The target was a thioredoxin-like fold domain-containing protein from Actinomycetes: MIFRVAERLRPSDDASHLLARPVDPRRDHIAGPVDAPLTMVEYGDYQCDFCLRASGAIDEVRHALGDELRYVWRHAPLEHHHPNAVAAAEASEAAARQGAFFAYGKTLMTDQDRQLPSDIIRRAEELGLDVDQFSDDLASAEVSARVRDDMLDAEAMDITAVPTFYVNGRRLVGPHDAQTLIRQLRATDPRVS

The starting binder was a 124-residue nanobody: QVKLEESGGGSVQTGGSLRLTCAASGRAFIVYSFGWFRQAPGKEREFVSGIGALDGTTGYADSVKGRFTISRDNAKNTVDLQMNSLKPEDTAIYYCAAEDYALFSSSPRSYRYWGQGTQVTVSS

The two are predicted to dock like this:
Amino acid sequence: MIFRVAERLRPSDDASHLLARPVDPRRDHIAGPVDAPLTMVEYGDYQCDFCLRASGAIDEVRHALGDELRYVWRHAPLEHHHPNAVAAAEASEAAARQGAFFAYGKTLMTDQDRQLPSDIIRRAEELGLDVDQFSDDLASAEVSARVRDDMLDAEAMDITAVPTFYVNGRRLVGPHDAQTLIRQLRATDPRVS
Amino acid sequence: QVKLEESGGGSVQTGGSLRLTCAASGRAFIVYSFGWFRQAPGKEREFVSGIGALDGTTGYADSVKGRFTISRDNAKNTVDLQMNSLKPEDTAIYYCAAEDYALFSSSPRSYRYWGQGTQVTVSS
């Protein structure tokens, strides 16, 4: 029996079984302690309904594991399916420069009908960001390059489905509900090997 | 980007009440979840209560459930902790903390921004 747990560009799943780029606290957006022993990396797309549903499971996992877990979002926008997904990723990076990466990203996923360029700016205003700084950052080469760097990382690993999870550096195959994520994080805990 | 300042601490008798306020300055108050933490002498900082960004979900440590209430006012950029039925074991420095994530965390190490703390002393 096959469950649909991701949006895919291709029917097959040939993504790397191992995370190529380790988590880097100087670069990655991390929720939880930056040196937590358990690591959950999501390659995601703010326009993907499966990524929205996964965000609830992630909240449950963070609650259950507390200070043992760090959660990382990396951009894998499916631009052929989602014409605004790259711009949404860039908007979250612009928001990150004002300390609002995860909150801005959550609002993108919970309000997926409002991701046009004017909606992105209005969202920054509604969240109380400095709109002039946000607009400048959104137009910057640095924000564009940051998203492209994640897209190249995902492409090098042949990630063609979102969400794709790596738990303690190993790709999660199958469902990504909270219980499965917790079980896999604990089963691969680097402290016990 | 956010600066936090706690107020409302002081001394009260057992059974008394205090209201702590965390005033946030800076932009984008609504994007932060907040936690109240406390630290008694010789002990580690422990979770007291949290309140989420956006959805306002709240939570409490077992030791304070039913006695403490957390709330936020997005218009005033404040987070309050109403503390009722205080006990001597509630004596501690209370800290407000903020992180950019919709759901609050009970882990103090998840929080990026911290206030300076306010002393609460509960006498017998």

The site spanned the target's helical residues D59, R62, H63 and A100 to T110, the stretch from I30 to P33, D67, and the patch from E126 to D130. The nanobody's CDR1 lay on that last patch and CDR2 touched target K106 and T107, while CDR3 covered most of the rest. Numbering runs sequentially along each chain, without an antibody scheme.

Every structure and binding outcome here was computed, and none was measured at the bench.

## Step 1: I30R + F104Y

I30R + F104Y improved predicted binding. In CDR1, R30 rested on target L127 as isoleucine had. In CDR3, F104 had lacked a steady contact, whereas Y104 lay against target H63 and hydrogen-bonded to it through its own backbone. That foothold may have helped, though the swaps were not separated. Both entered the parent sequence.

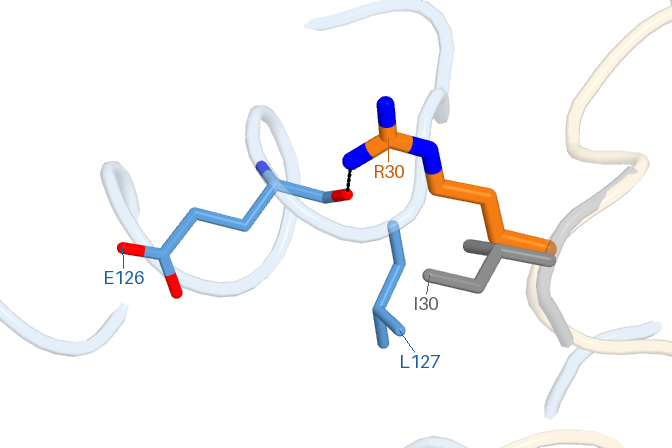
I30R near target E126 and L127, with the old side chain gray, the new one orange and target residues blue. These views use one predicted model apiece and draw its polar contacts as dashes; the text goes by what most predictions agree on, which may be fewer bonds.

## Step 2: Y101H + S106L

Y101H + S106L was predicted to weaken binding sharply. Binder Y101 had nestled among target A31, R62, Y71 and F102 and hydrogen-bonded to D59. The shorter histidine bonded to R62 but lost D59 and Y71, a plausible cost. Binder L106 only grazed target H63. Neither swap was kept.

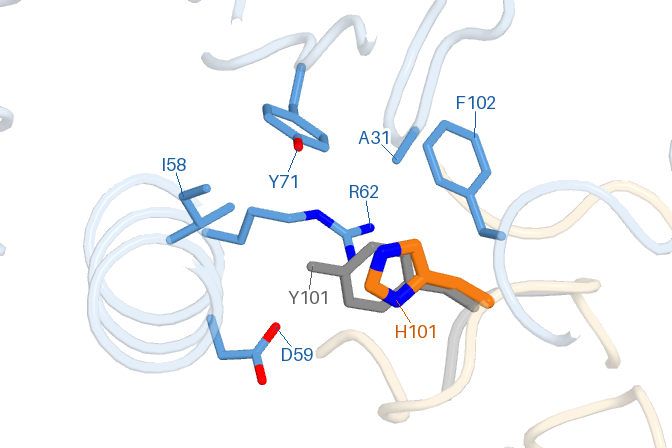
Y101H among target A31, D59, R62, Y71 and F102.

## Step 3: D100N + Y101H

With D100N + Y101H, the modelled interface deteriorated badly. Binder D100 had lain against target G99, A100 and F102 and hydrogen-bonded to the F101 backbone. The variant could not be placed reliably, leaving its new contacts unknown, and was dropped.

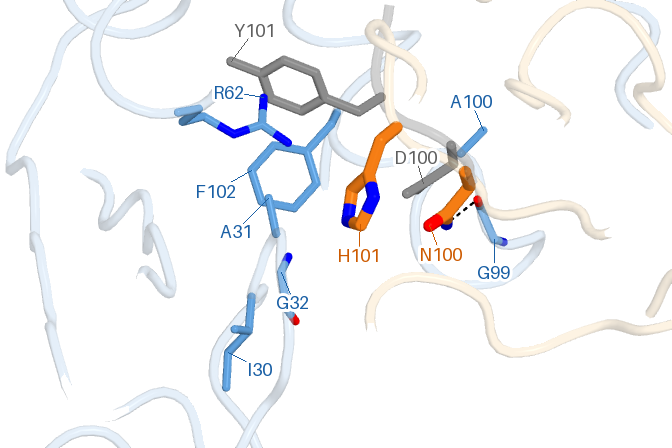
D100N + Y101H near target A31, R62, G99 and F102.

## Step 4: L54I + Y101H

L54I + Y101H was expected to reduce affinity greatly. In CDR2, L54 had leaned on target K106 and T107. No trustworthy pose emerged to show what either replacement did, although histidine 101 was the common thread with steps 2 and 3. The parent sequence stayed.

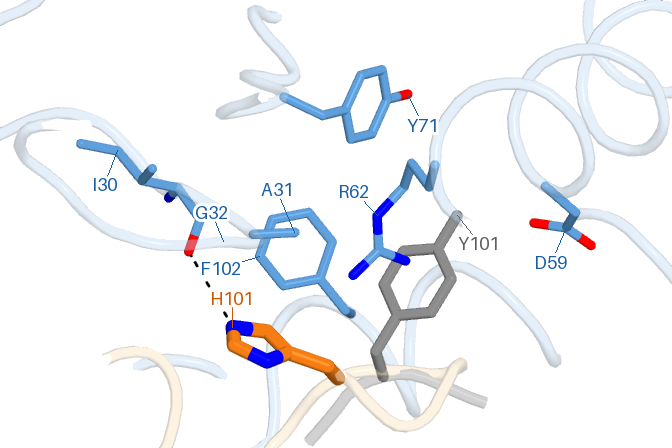
Y101H near target A31, D59, R62 and Y71.

## Step 5: L54I + D100N

L54I + D100N also cut predicted binding steeply and was discarded. Binder Y101 was retained, so its loss could not explain every setback. Asparagine removed a charge beside the target's F101 backbone, but with the pose uncertain, blame could not be assigned.

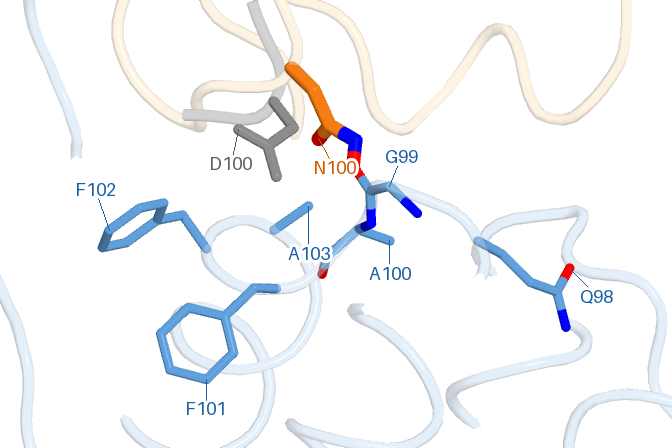
D100N beside target Q98 to A103.

## Step 6: R27G + Y101V

The modelled interface was far poorer after R27G + Y101V, and the pair was rejected. Glycine removed the CDR1 side chain that had touched target D130, while valine lacked the tyrosine's ring and hydroxyl. Either loss could have mattered, and no dependable pose was found.

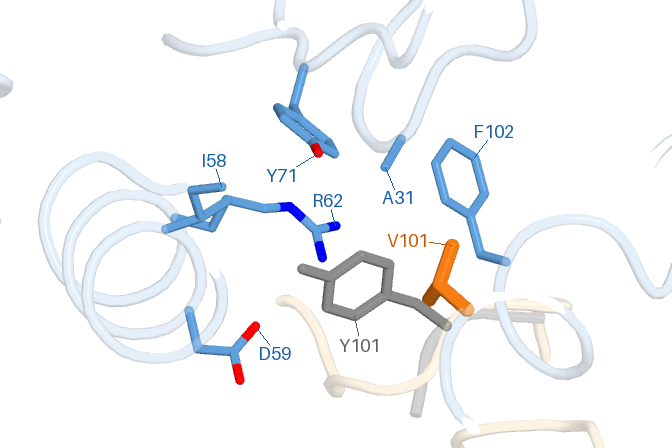
Y101V near target A31, D59, R62, Y71 and F102.

## Step 7: R27K + L54Q

R27K + L54Q was predicted to weaken binding severely. Binder K27 formed a salt bridge with target D130, but polar Q54 held no steady contact where leucine had met target K106 and T107. This suggested that position 54 suited a hydrophobic side chain. The parent sequence was unchanged.

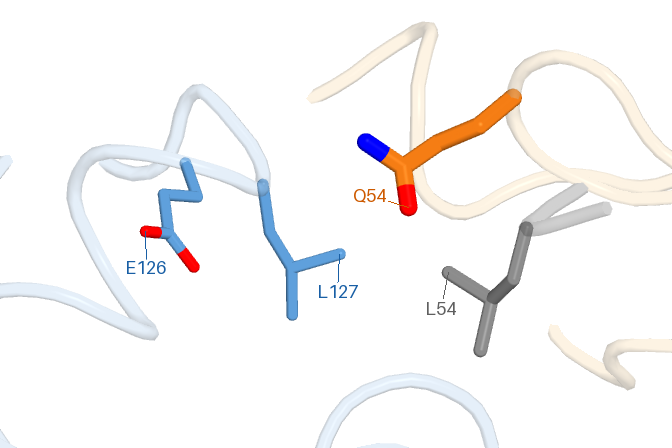
L54Q with target E126 and L127, the old binder overlaid on the new pose.

## Step 8: L54I + S106L

L54I + S106L was expected to enhance affinity. Binder I54 kept target T107, though not K106, and binder L106 settled against target H63, where serine had made no lasting contact. Extra nonpolar cover on the histidine may have helped. Both swaps were carried forward, and their earlier setbacks now seemed tied to their partners at positions 100 and 101.

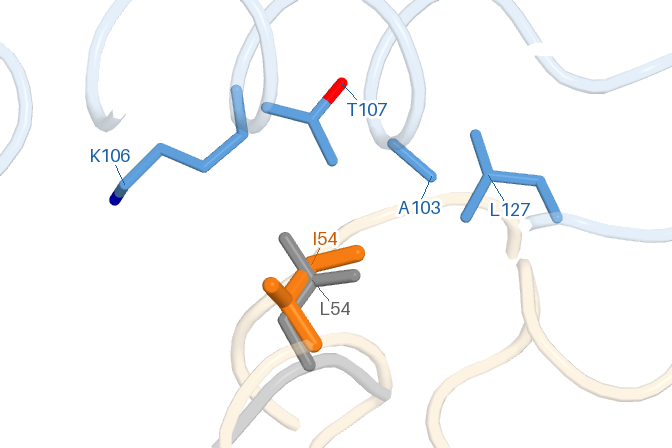
L54I near target A103, K106, T107 and L127.

## Step 9: R30F + S110D

Predicted binding fell sharply with R30F + S110D. In this parent sequence, R30 hydrogen-bonded to the target's E126 backbone. Phenylalanine still touched L127 but could not supply that bond. In CDR3, D110 gained a salt bridge with target R62, which serine had only brushed, yet the pair was dropped.

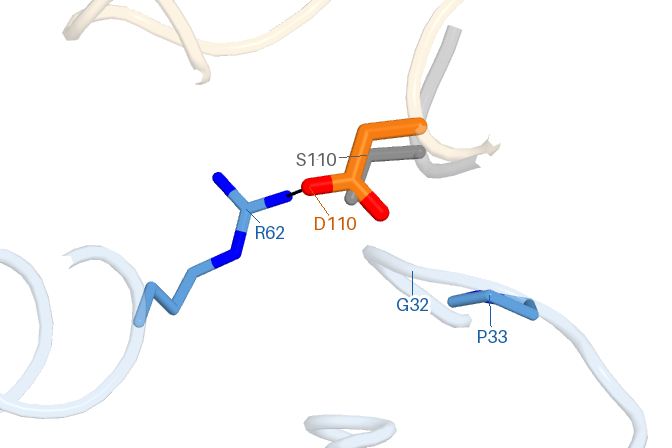
S110D near target G32, P33 and R62.

## Step 10: E99Y + D100R

E99Y + D100R made the modelled interface much worse and was not kept. Tyrosine removed the charge behind binder E99's salt bridge with target R62, and arginine put a long positive side chain where D100 had bonded to the target's F101 backbone. Either might have clashed, but the pose was unresolved.

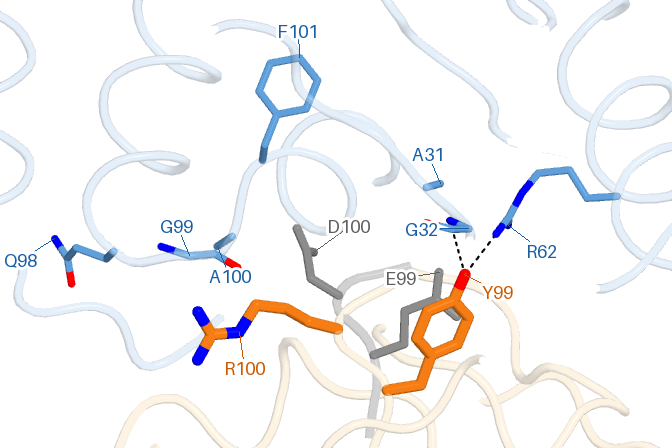
E99Y + D100R near target R62 and Q98 to F101.

## Step 11: A28N + S110E

A28N + S110E was expected to reduce affinity. Binder A28 had skimmed target L127 to L129, while N28 hydrogen-bonded to the target's Q98 backbone. Binder E110 formed a salt bridge with target R62 and touched G66 and D67. Despite further gains elsewhere, binder R27 lost target L129 and D130, so a displaced CDR1 may have been the price. The parent sequence stood.

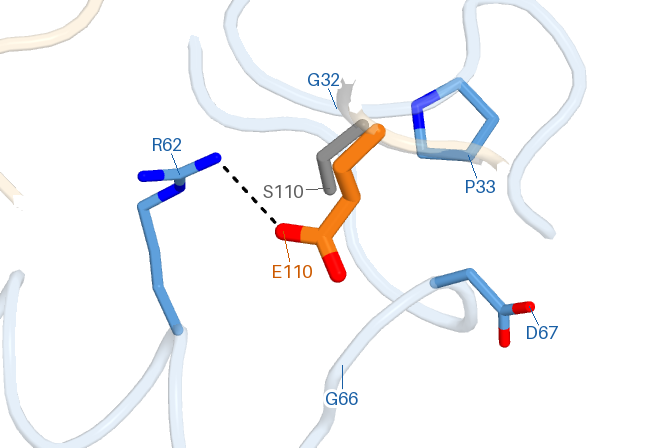
S110E near target R62, G66 and D67.

## Step 12: D100L + L106Y

D100L + L106Y was predicted to weaken binding drastically and was set aside. Leucine offered no polar side chain to the target backbone around G99 and F101, and tyrosine added bulk where binder L106 had met target H63. Without a credible pose, both explanations remained guesses.

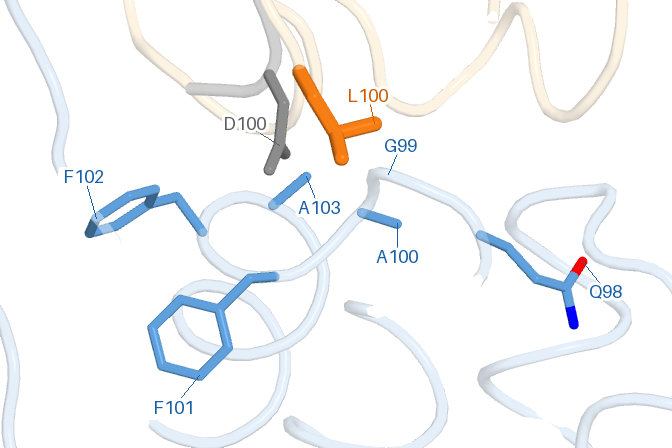
D100L beside target Q98 to A103, the variant overlaid on the earlier design's pose.

## Step 13: L106A + R109D

After L106A + R109D, predicted binding was greatly reduced. Alanine trimmed the side chain covering target H63. Binder R109 had touched target P33 and D67 and formed a salt bridge with D35, so aspartate there probably faced repulsion. The variant had no reliable placement and was rejected.

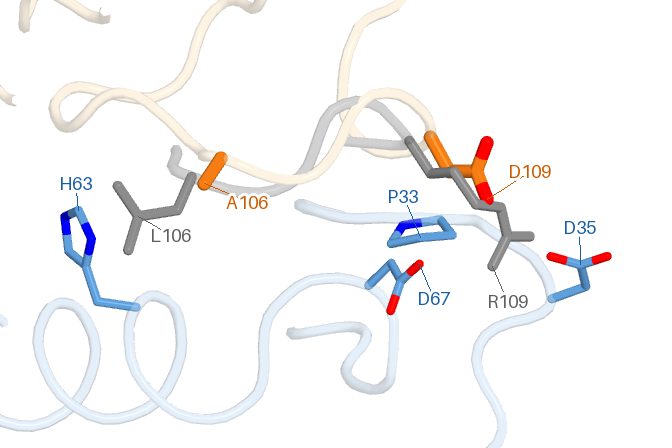
L106A + R109D near target P33, D35, H63 and D67.

## Step 14: S33D + D100N + Y101H

With S33D + D100N + Y101H, the modelled interface improved, and all three swaps joined the parent sequence. Binder N100 hydrogen-bonded to the target's G99 backbone instead of F101. Binder H101 gave up target D59 and Y71, kept A31 and F102, and bonded to the I30 and G32 backbone, while its own backbone bonded to R62. Binder I54 gained target A103 and K106, although binder E99 lost its salt bridge and binder D55 came close to the like-charged target D59.

The same pair at 100 and 101 had fared badly in step 3. The difference presumably lay in binder D33, the inherited I54 and L106, or their combination. Position 33 in CDR1 made no steady target contact before or after, so any effect was probably indirect.

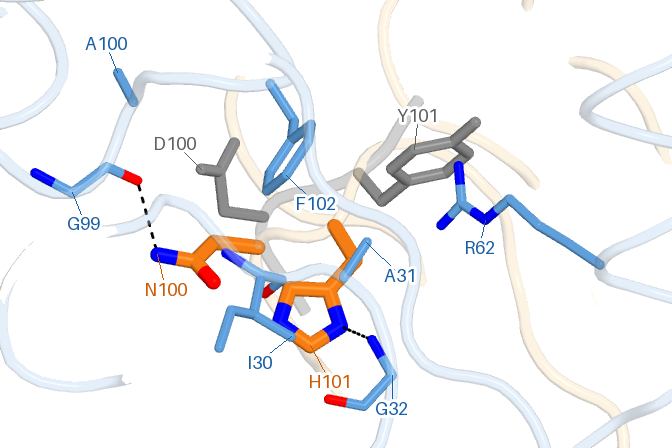
D100N + Y101H near target I30 to G32, R62, G99 and F102.

## Step 15: N100A + H101Q + L103Q

N100A + H101Q + L103Q reduced predicted binding. Binder A100 lost the bond to target G99, and binder Q101 kept target G32 but lost I30 and F102. Binder Q103 covered target D59, R62 and H63 as leucine had, adding hydrogen bonds to D59 and H63, while binder L106 slipped off H63. The new bonds apparently did not offset the losses, and nothing was retained.

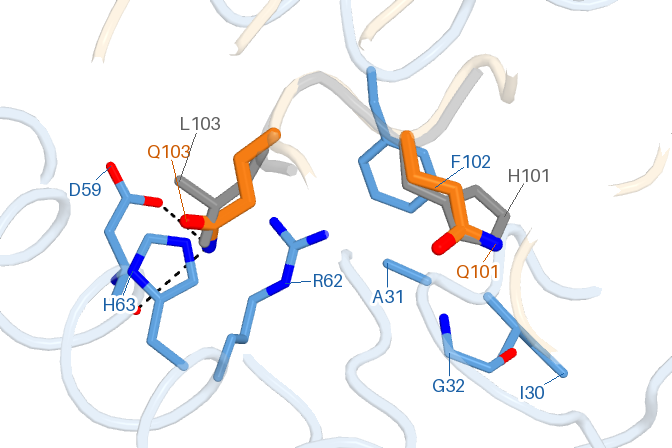
H101Q + L103Q near target I30 to G32, D59, R62, H63 and F102.

## Step 16: Y104F + S110T

Y104F + S110T left predicted binding essentially unchanged. Binder F104 preserved the backbone bond and ring contact with target H63, suggesting that the hydroxyl was dispensable by this stage. Binder T110, like serine, stayed at the fringe near target P33 and D67. The parent sequence was retained.

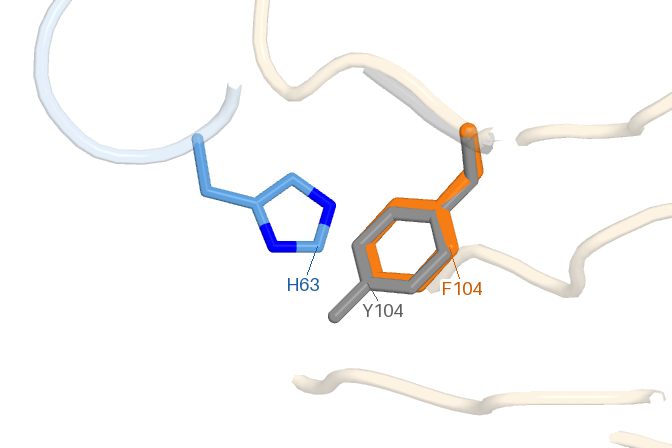
Y104F beside target H63.

## What the predictions favored

The best design came from step 14 and carried I30R, S33D, L54I, D100N, Y101H, F104Y and S106L. Its interface was modelled with confidence, and its predicted binding far exceeded that of the starting nanobody.

Its sequence was: QVKLEESGGGSVQTGGSLRLTCAASGRAFRVYDFGWFRQAPGKEREFVSGIGAIDGTTGYADSVKGRFTISRDNAKNTVDLQMNSLKPEDTAIYYCAAENHALYSLSPRSYRYWGQGTQVTVSS

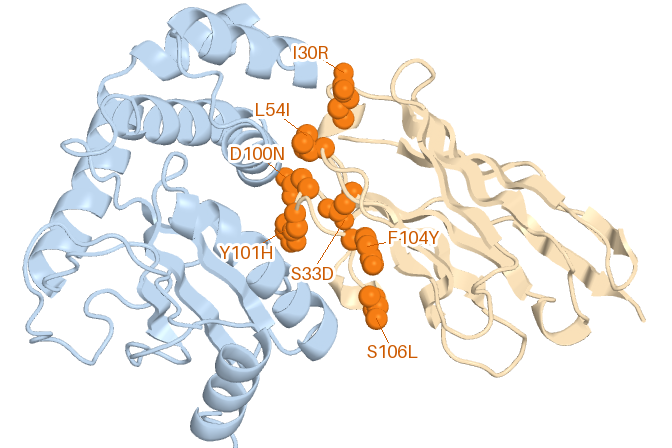
The final complex, with the target pale blue, the binder pale orange and side chains that differ from the start as orange spheres.

The predictions favored a CDR3 with a small polar residue at 100 bonding to the target backbone, and a ring capable of hydrogen bonding at 101, against target A31 and F102. Asparagine and histidine served only alongside binder D33, I54 and L106, while aspartate and tyrosine fared better in the earlier background. Around target H63, the preferred arrangement was leucine at binder 103 and 106, with either tyrosine or phenylalanine at 104.

Outside CDR3, the favored designs had a branched hydrophobic residue at 54 against target T107, and arginines at 27 and 30 along target E126 to D130. Since swaps always came in groups, these preferences remained inferences.

The predictions argued against variants with leucine, arginine or alanine at binder 100, valine or glutamine at 101, glutamine at 54, or an acid at 109 near target D35 and D67. Variants with an acid at binder 110 also lost ground, even though each formed a new salt bridge with target R62.